# Side-chain swaps in a nanobody against a GGDEF domain-containing protein

The target is a GGDEF domain-containing protein from Actinomycetes, and the sequence used here may be just one domain of it.

Target sequence: MTREPFTPTVRSQTDLEAAWRRLMGPWSFGGQSVWMMLIVDDVPLPQLTEITETDEPDVQITANLAALLRRLEDDVVPGARFAFLLSRPGSGFITALDRRRASALYDAARAAAVSCEVVHLATKGAIRPIPPDELDALAPTA

Starting nanobody sequence: QVQLQESGGGLVQAGGSLRLSCAASGNLPIFNTMGWYRQAPGKEREFVAAIFSRGRANYADSVKGRFTISRDNAKNTVYLQMNSLKPEDTAVYYCASAYGLYWGQGTQVTVSS

The site on the target centres on the strand T49 to I51 and its flanking loop residues, including Q47 and T52. It extends to a helical surface carrying L65, L68 and L72, and to a loop around W27 and G31. Numbering is sequential along each chain and follows no antibody scheme.

Every structure and every effect on binding described here is computed rather than measured. Each trial makes one swap in the best design so far, initially the starting nanobody, and is judged against it.

## Trial 1: Y99S

Problem: Does Y99S, in CDR3, reduce the binder's affinity for the target?

Solution: Yes, predicted affinity decreases. Y99 lies against target M36, L38, L45, Q47 and T49 and hydrogen-bonds to the backbone of M36 and Q47. Serine keeps a hydroxyl but probably lacks the reach and surface to replace the ring. The variant cannot be placed reliably on the target, and Y99 stays.

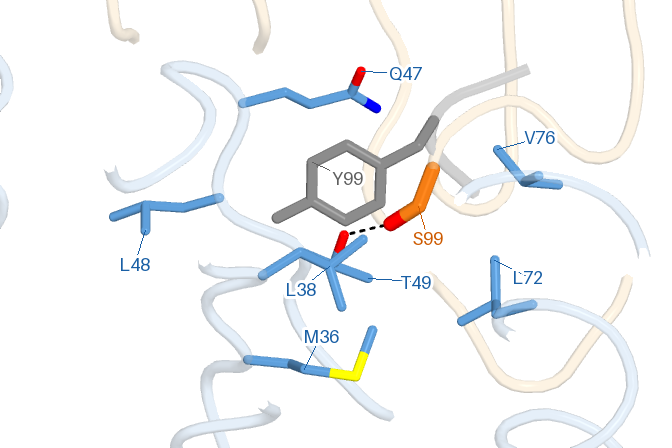
Y99S near target M36, L38, Q47 and T49, with the old side chain gray, the new one orange and target residues blue. The close-ups each come from a single predicted structure, whose polar contacts are dashed; only those that persist from model to model count as bonds in the text.

## Trial 2: R56I

Problem: What does R56I, in CDR2, mean for target engagement?

Solution: Engagement is predicted to weaken. R56 rests against target W27, and arginine's flat, charged tip generally pairs well with an aromatic ring. Short, branched isoleucine may lose that pairing, although its own contacts are uncertain. R56 is kept.

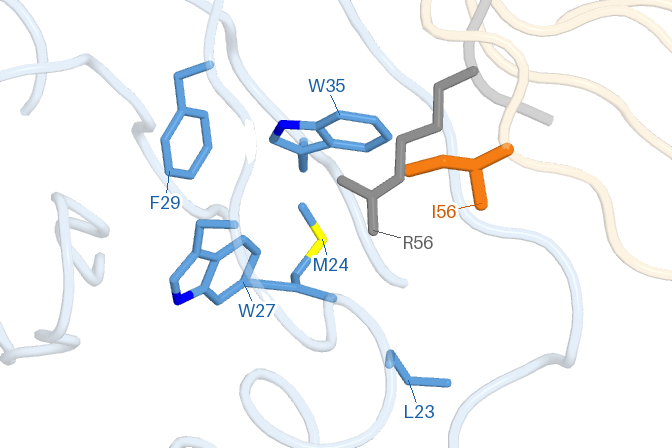
R56I with target M24, W27, F29 and W35.

## Trial 3: F31S

Problem: How, does F31S in CDR1 change binding?

Solution: It erodes predicted binding. F31 sits in a largely hydrophobic patch formed by target M36, T49, I51, L65, L68 and L72. No dependable pose emerges with serine, which is presumably too small and polar to cover this surface. The swap is dropped.

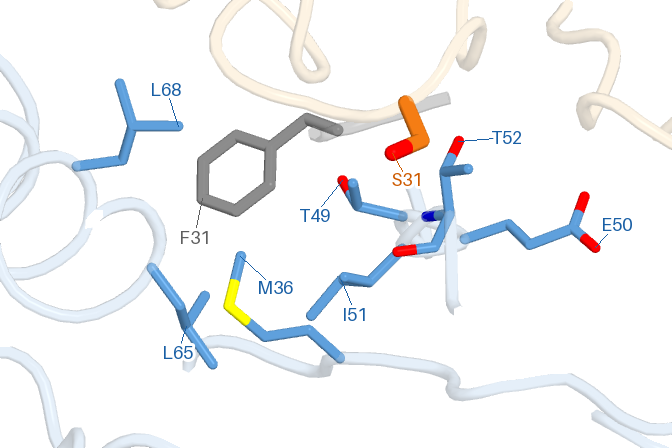
F31S laid onto the earlier design's pose, among target M36, T49, I51, L65 and L68.

## Trial 4: R54L

Problem: Is R54L, in CDR2, likely to make the binder stickier toward the target?

Solution: No, it is expected to be less sticky. R54 touches target G31 and hydrogen-bonds to the backbone of Q32. Leucine's side chain cannot donate such a bond, which may explain the loss, though the variant's position is unresolved. R54 remains.

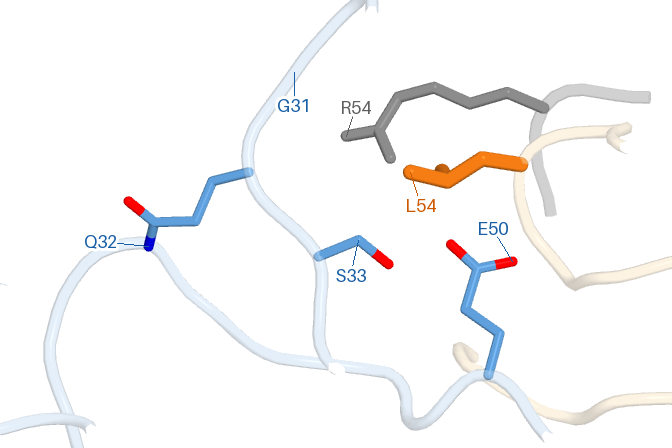
R54L laid onto the earlier design's pose, beside target G31, Q32 and S33.

## Trial 5: R54T

Problem: Does R54T, at the same CDR2 position, lower affinity?

Solution: Yes, computed affinity falls, and no clear bound arrangement appears. Threonine can form hydrogen bonds but is probably too short to reach target G31 and Q32 as arginine does. Together with leucine, it suggests that both length and a polar tip matter here. R54 is retained.

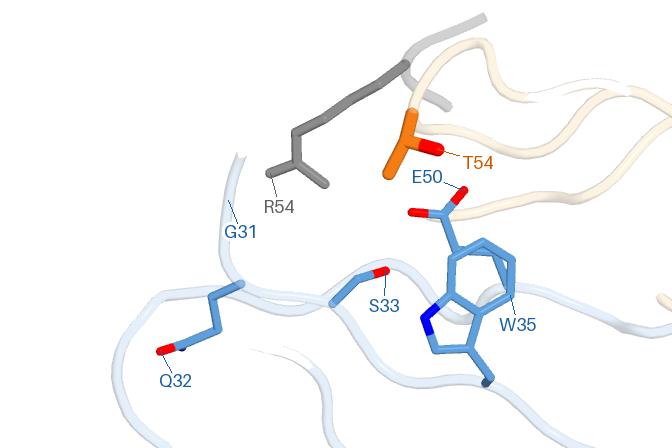
R54T overlaid on the earlier design's pose, with target G31, Q32, S33 and W35.

## Trial 6: N32H

Problem: What consequence does N32H, in CDR1, have for target engagement?

Solution: The prediction is weaker engagement. N32 pairs backbone to backbone with target E50, and both touches and hydrogen-bonds to T52. Histidine's contacts cannot be assigned, but its ring may fit poorly where the two backbones run so close. N32 stays.

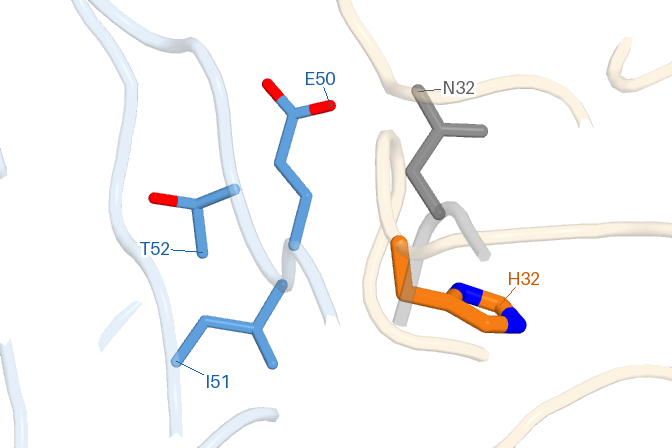
N32H beside target E50, I51 and T52.

## Trial 7: L101R

Problem: How does L101R, in CDR3, alter binding to the target?

Solution: It weakens modelled binding. L101 nestles against target R71, L72 and V76 on the helical surface. Arginine would bring a positive charge close to R71 and to nonpolar side chains, a plausible mismatch, although there is no reliable pose to confirm it. L101 is kept.

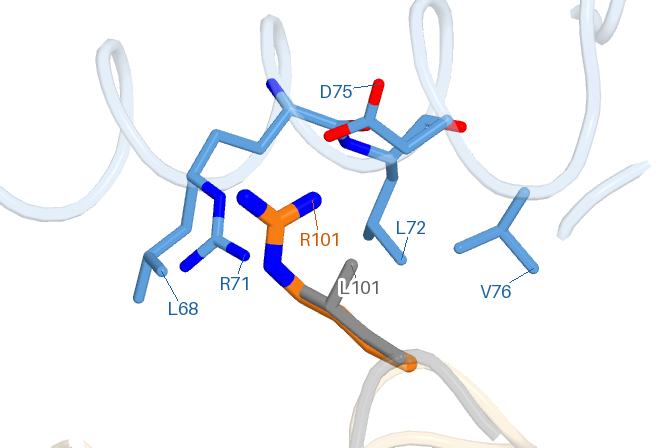
L101R laid onto the earlier design's pose, near target R71, L72, D75 and V76.

## Trial 8: S53V

Problem: Is the binder likely to be stickier with S53V in CDR2?

Solution: No, it is predicted to be less sticky. S53 hydrogen-bonds to target E50 through both its backbone and its side chain. Valine replaces the hydroxyl with nonpolar bulk, probably a poor neighbour for glutamate. How this variant would dock is unclear, and S53 remains.

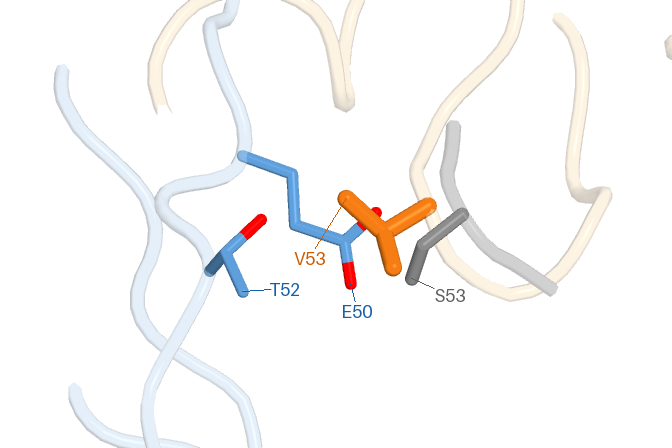
S53V overlaid on the earlier design's pose, with target E50 and T52.

## Trial 9: N32Y

Problem: Does N32Y, in CDR1, cost the binder affinity?

Solution: Yes, affinity is predicted to drop. Tyrosine carries its hydroxyl much farther out than asparagine carries its amide, so it may miss target T52 or disturb the backbone pairing with E50. The modelled complex is too uncertain to tell which. The swap is discarded.

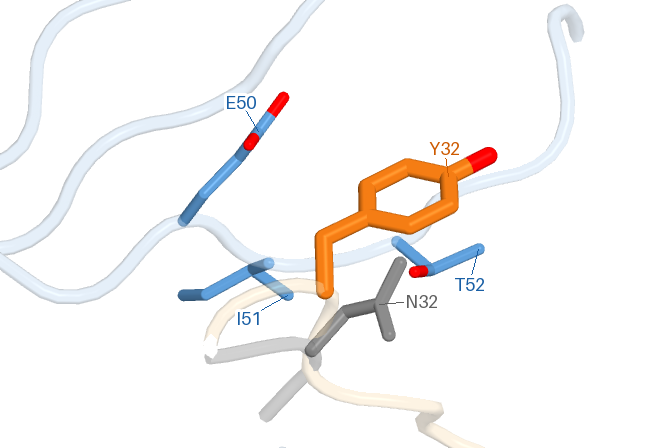
N32Y next to target E50, I51 and T52.

## Trial 10: F52Q

Problem: What happens to target engagement with F52Q, in CDR2?

Solution: It is expected to weaken. F52 lies against target W35, L48 and E50. Flexible, polar glutamine probably covers the tryptophan and leucine less well than a rigid aromatic ring, and the variant has no convincing placement. F52 stays.

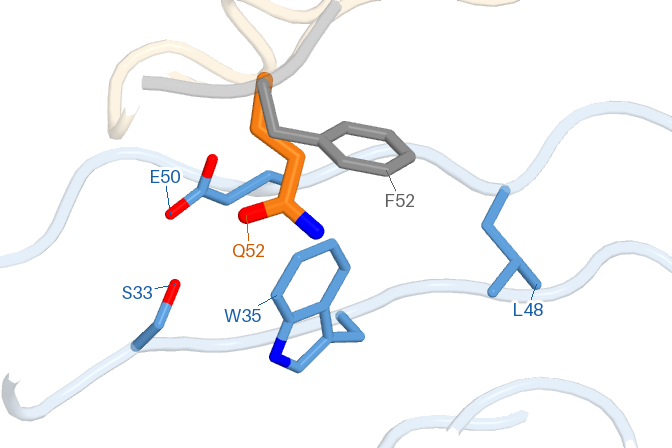
F52Q laid onto the earlier design's pose, among target W35, L48 and E50.

## Trial 11: N32D

Problem: Briefly, how does N32D in CDR1 change binding?

Solution: It erodes computed binding and leaves the pose in doubt. Aspartate has nearly asparagine's shape, but its side chain cannot donate a hydrogen bond to target T52, and it adds negative charge near E50. Read alongside histidine and tyrosine, this suggests that the position prefers a small, neutral amide. N32 is retained.

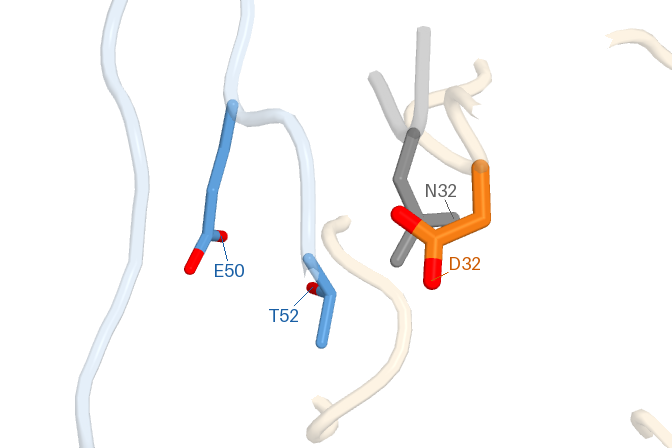
N32D with target E50 and T52.

## Trial 12: A50L

Problem: Is A50L, in CDR2, likely to make the binder stickier?

Solution: No, the prediction is a less sticky binder. A50 touches target Q47, which also meets the binder's framework residues Y37 and F47. Leucine may crowd the space that Q47 occupies, though its contacts cannot be read with confidence. A50 is kept.

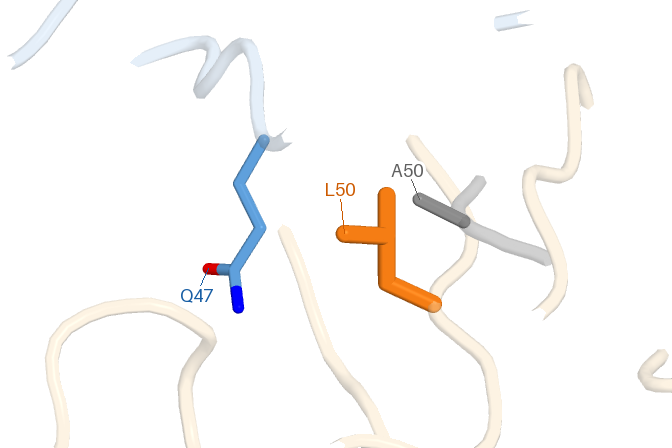
A50L beside target Q47.

## Trial 13: F31I

Problem: Does F31I, in CDR1, reduce affinity for the target?

Solution: No, predicted affinity increases. I31 keeps phenylalanine's contacts with target T49 and L68 but gives up M36, I51, L65 and L72. Next door, binder N32 now also rests against target E50.

The contacts alone do not explain the gain. One possibility is that a more compact side chain, still hydrophobic unlike serine, lets CDR1 settle better along the target strand. F31I is carried forward in the best design so far.

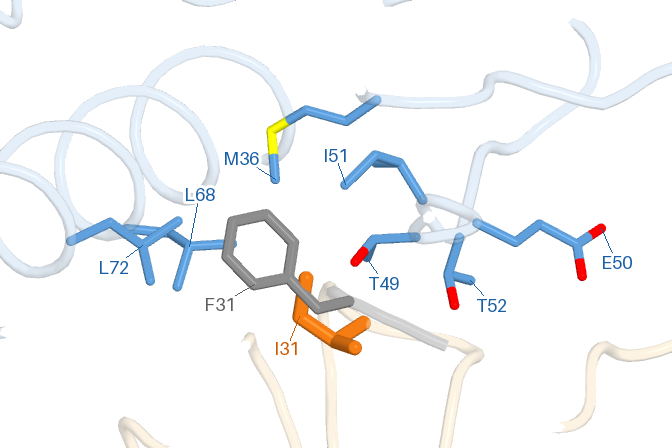
F31I among target M36, T49, I51, L68 and L72.

## Trial 14: I31H

Problem: What follows for target engagement from I31H, in CDR1?

Solution: Engagement is predicted to be far weaker. I31 presents a nonpolar surface to target T49 and L68, whereas the histidine variant finds no trustworthy pose. Burying its polar ring here is probably costly. With serine also disfavored, hydrophobic character appears to matter more than bulk alone. I31 stays.

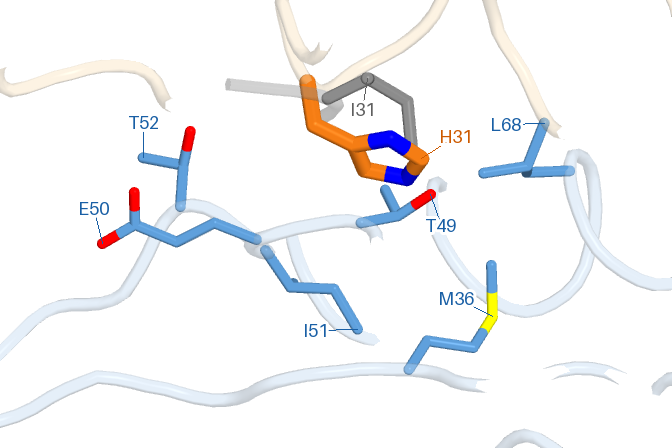
I31H with target M36, T49, I51 and L68.

## Trial 15: I30N

Problem: How does I30N, in CDR1, affect binding?

Solution: It leaves predicted binding about as it is. I30 touches target I51, N64, L65 and L68 and pairs backbone to backbone with T52. N30 keeps that pairing and the contacts with N64 and L65, loses I51 and L68, and adds hydrogen bonds to the backbone of target I61 and L65. The backbone of binder I31 also gains a bond to target T52.

The new polar bonds seem to offset the lost hydrophobic contact. With no clear gain, the best design so far keeps I30.

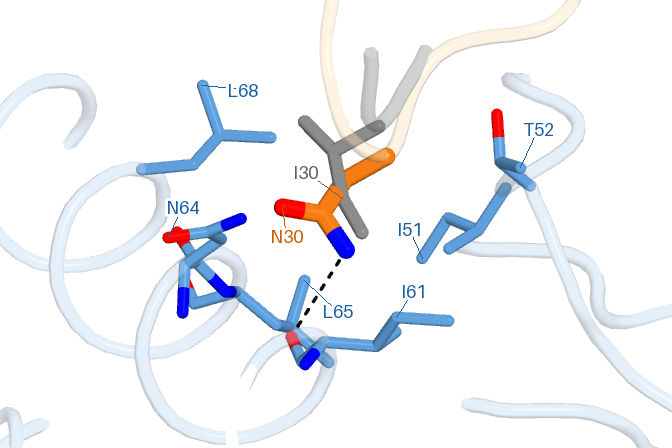
I30N near target T52, I61, N64, L65 and L68.

## Trial 16: N58Q

Problem: Is N58Q, in CDR2, likely to make the binder stickier toward the target?

Solution: Yes, it is predicted to be stickier. N58 hydrogen-bonds to the backbone of target P46 and L48. Q58 preserves those bonds and also lies against Q47 and L48, while binder Y99 loses its contact with target L45. Glutamine's extra methylene probably adds contact surface while keeping the amide that suits this loop. N58Q is carried forward.

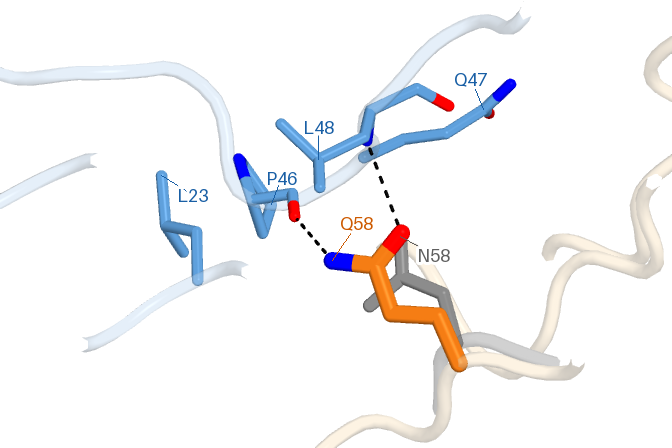
N58Q beside target P46, Q47 and L48.

## The design with F31I and N58Q

The best design overall combines F31I and N58Q. Its predicted binding is far better than that of the starting nanobody, and confidence in its modelled interface is moderate.

Final nanobody sequence: QVQLQESGGGLVQAGGSLRLSCAASGNLPIINTMGWYRQAPGKEREFVAAIFSRGRAQYADSVKGRFTISRDNAKNTVYLQMNSLKPEDTAVYYCASAYGLYWGQGTQVTVSS

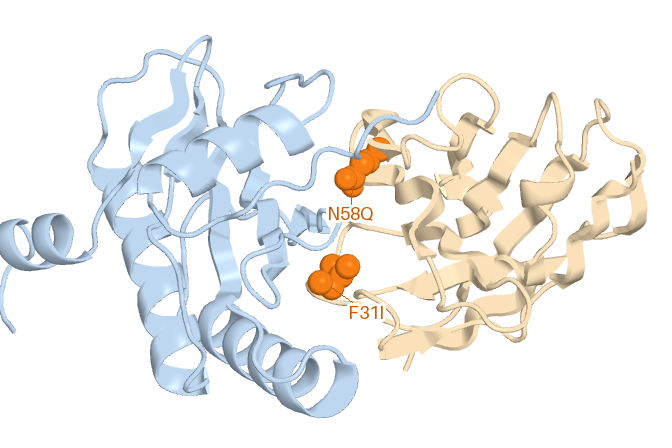
The whole final complex, with the target pale blue, the binder pale orange and the side chains from F31I and N58Q as orange spheres.

## What this target wants from a binder

The predictions favor a CDR1 that runs along the target strand, with binder positions 30 and 32 pairing backbone to backbone with target T52 and E50. Of the residues tried, position 31 does best with compact, hydrophobic isoleucine against target T49 and L68, and position 32 with asparagine. Position 30 accepts either isoleucine or asparagine.

In CDR2, they favor a small residue at 50 beside target Q47, an aromatic ring at 52 against W35 and L48, and a small hydroxyl side chain at 53 for E50. Arginines at 54 and 56 reach the target's nearby loop, and glutamine at 58 bonds to the backbone of P46 and L48. In CDR3, they favor tyrosine at 99, which combines broad contact with hydrogen bonds to the target backbone, and leucine at 101 against the helix.

The predictions argue against polar side chains at 31 or 52, rings or negative charge at 32, nonpolar bulk at 50 or 53, shorter side chains at 54, 56 or 99, and positive charge at 101. The swaps they reward keep a position's chemistry and adjust its size or shape.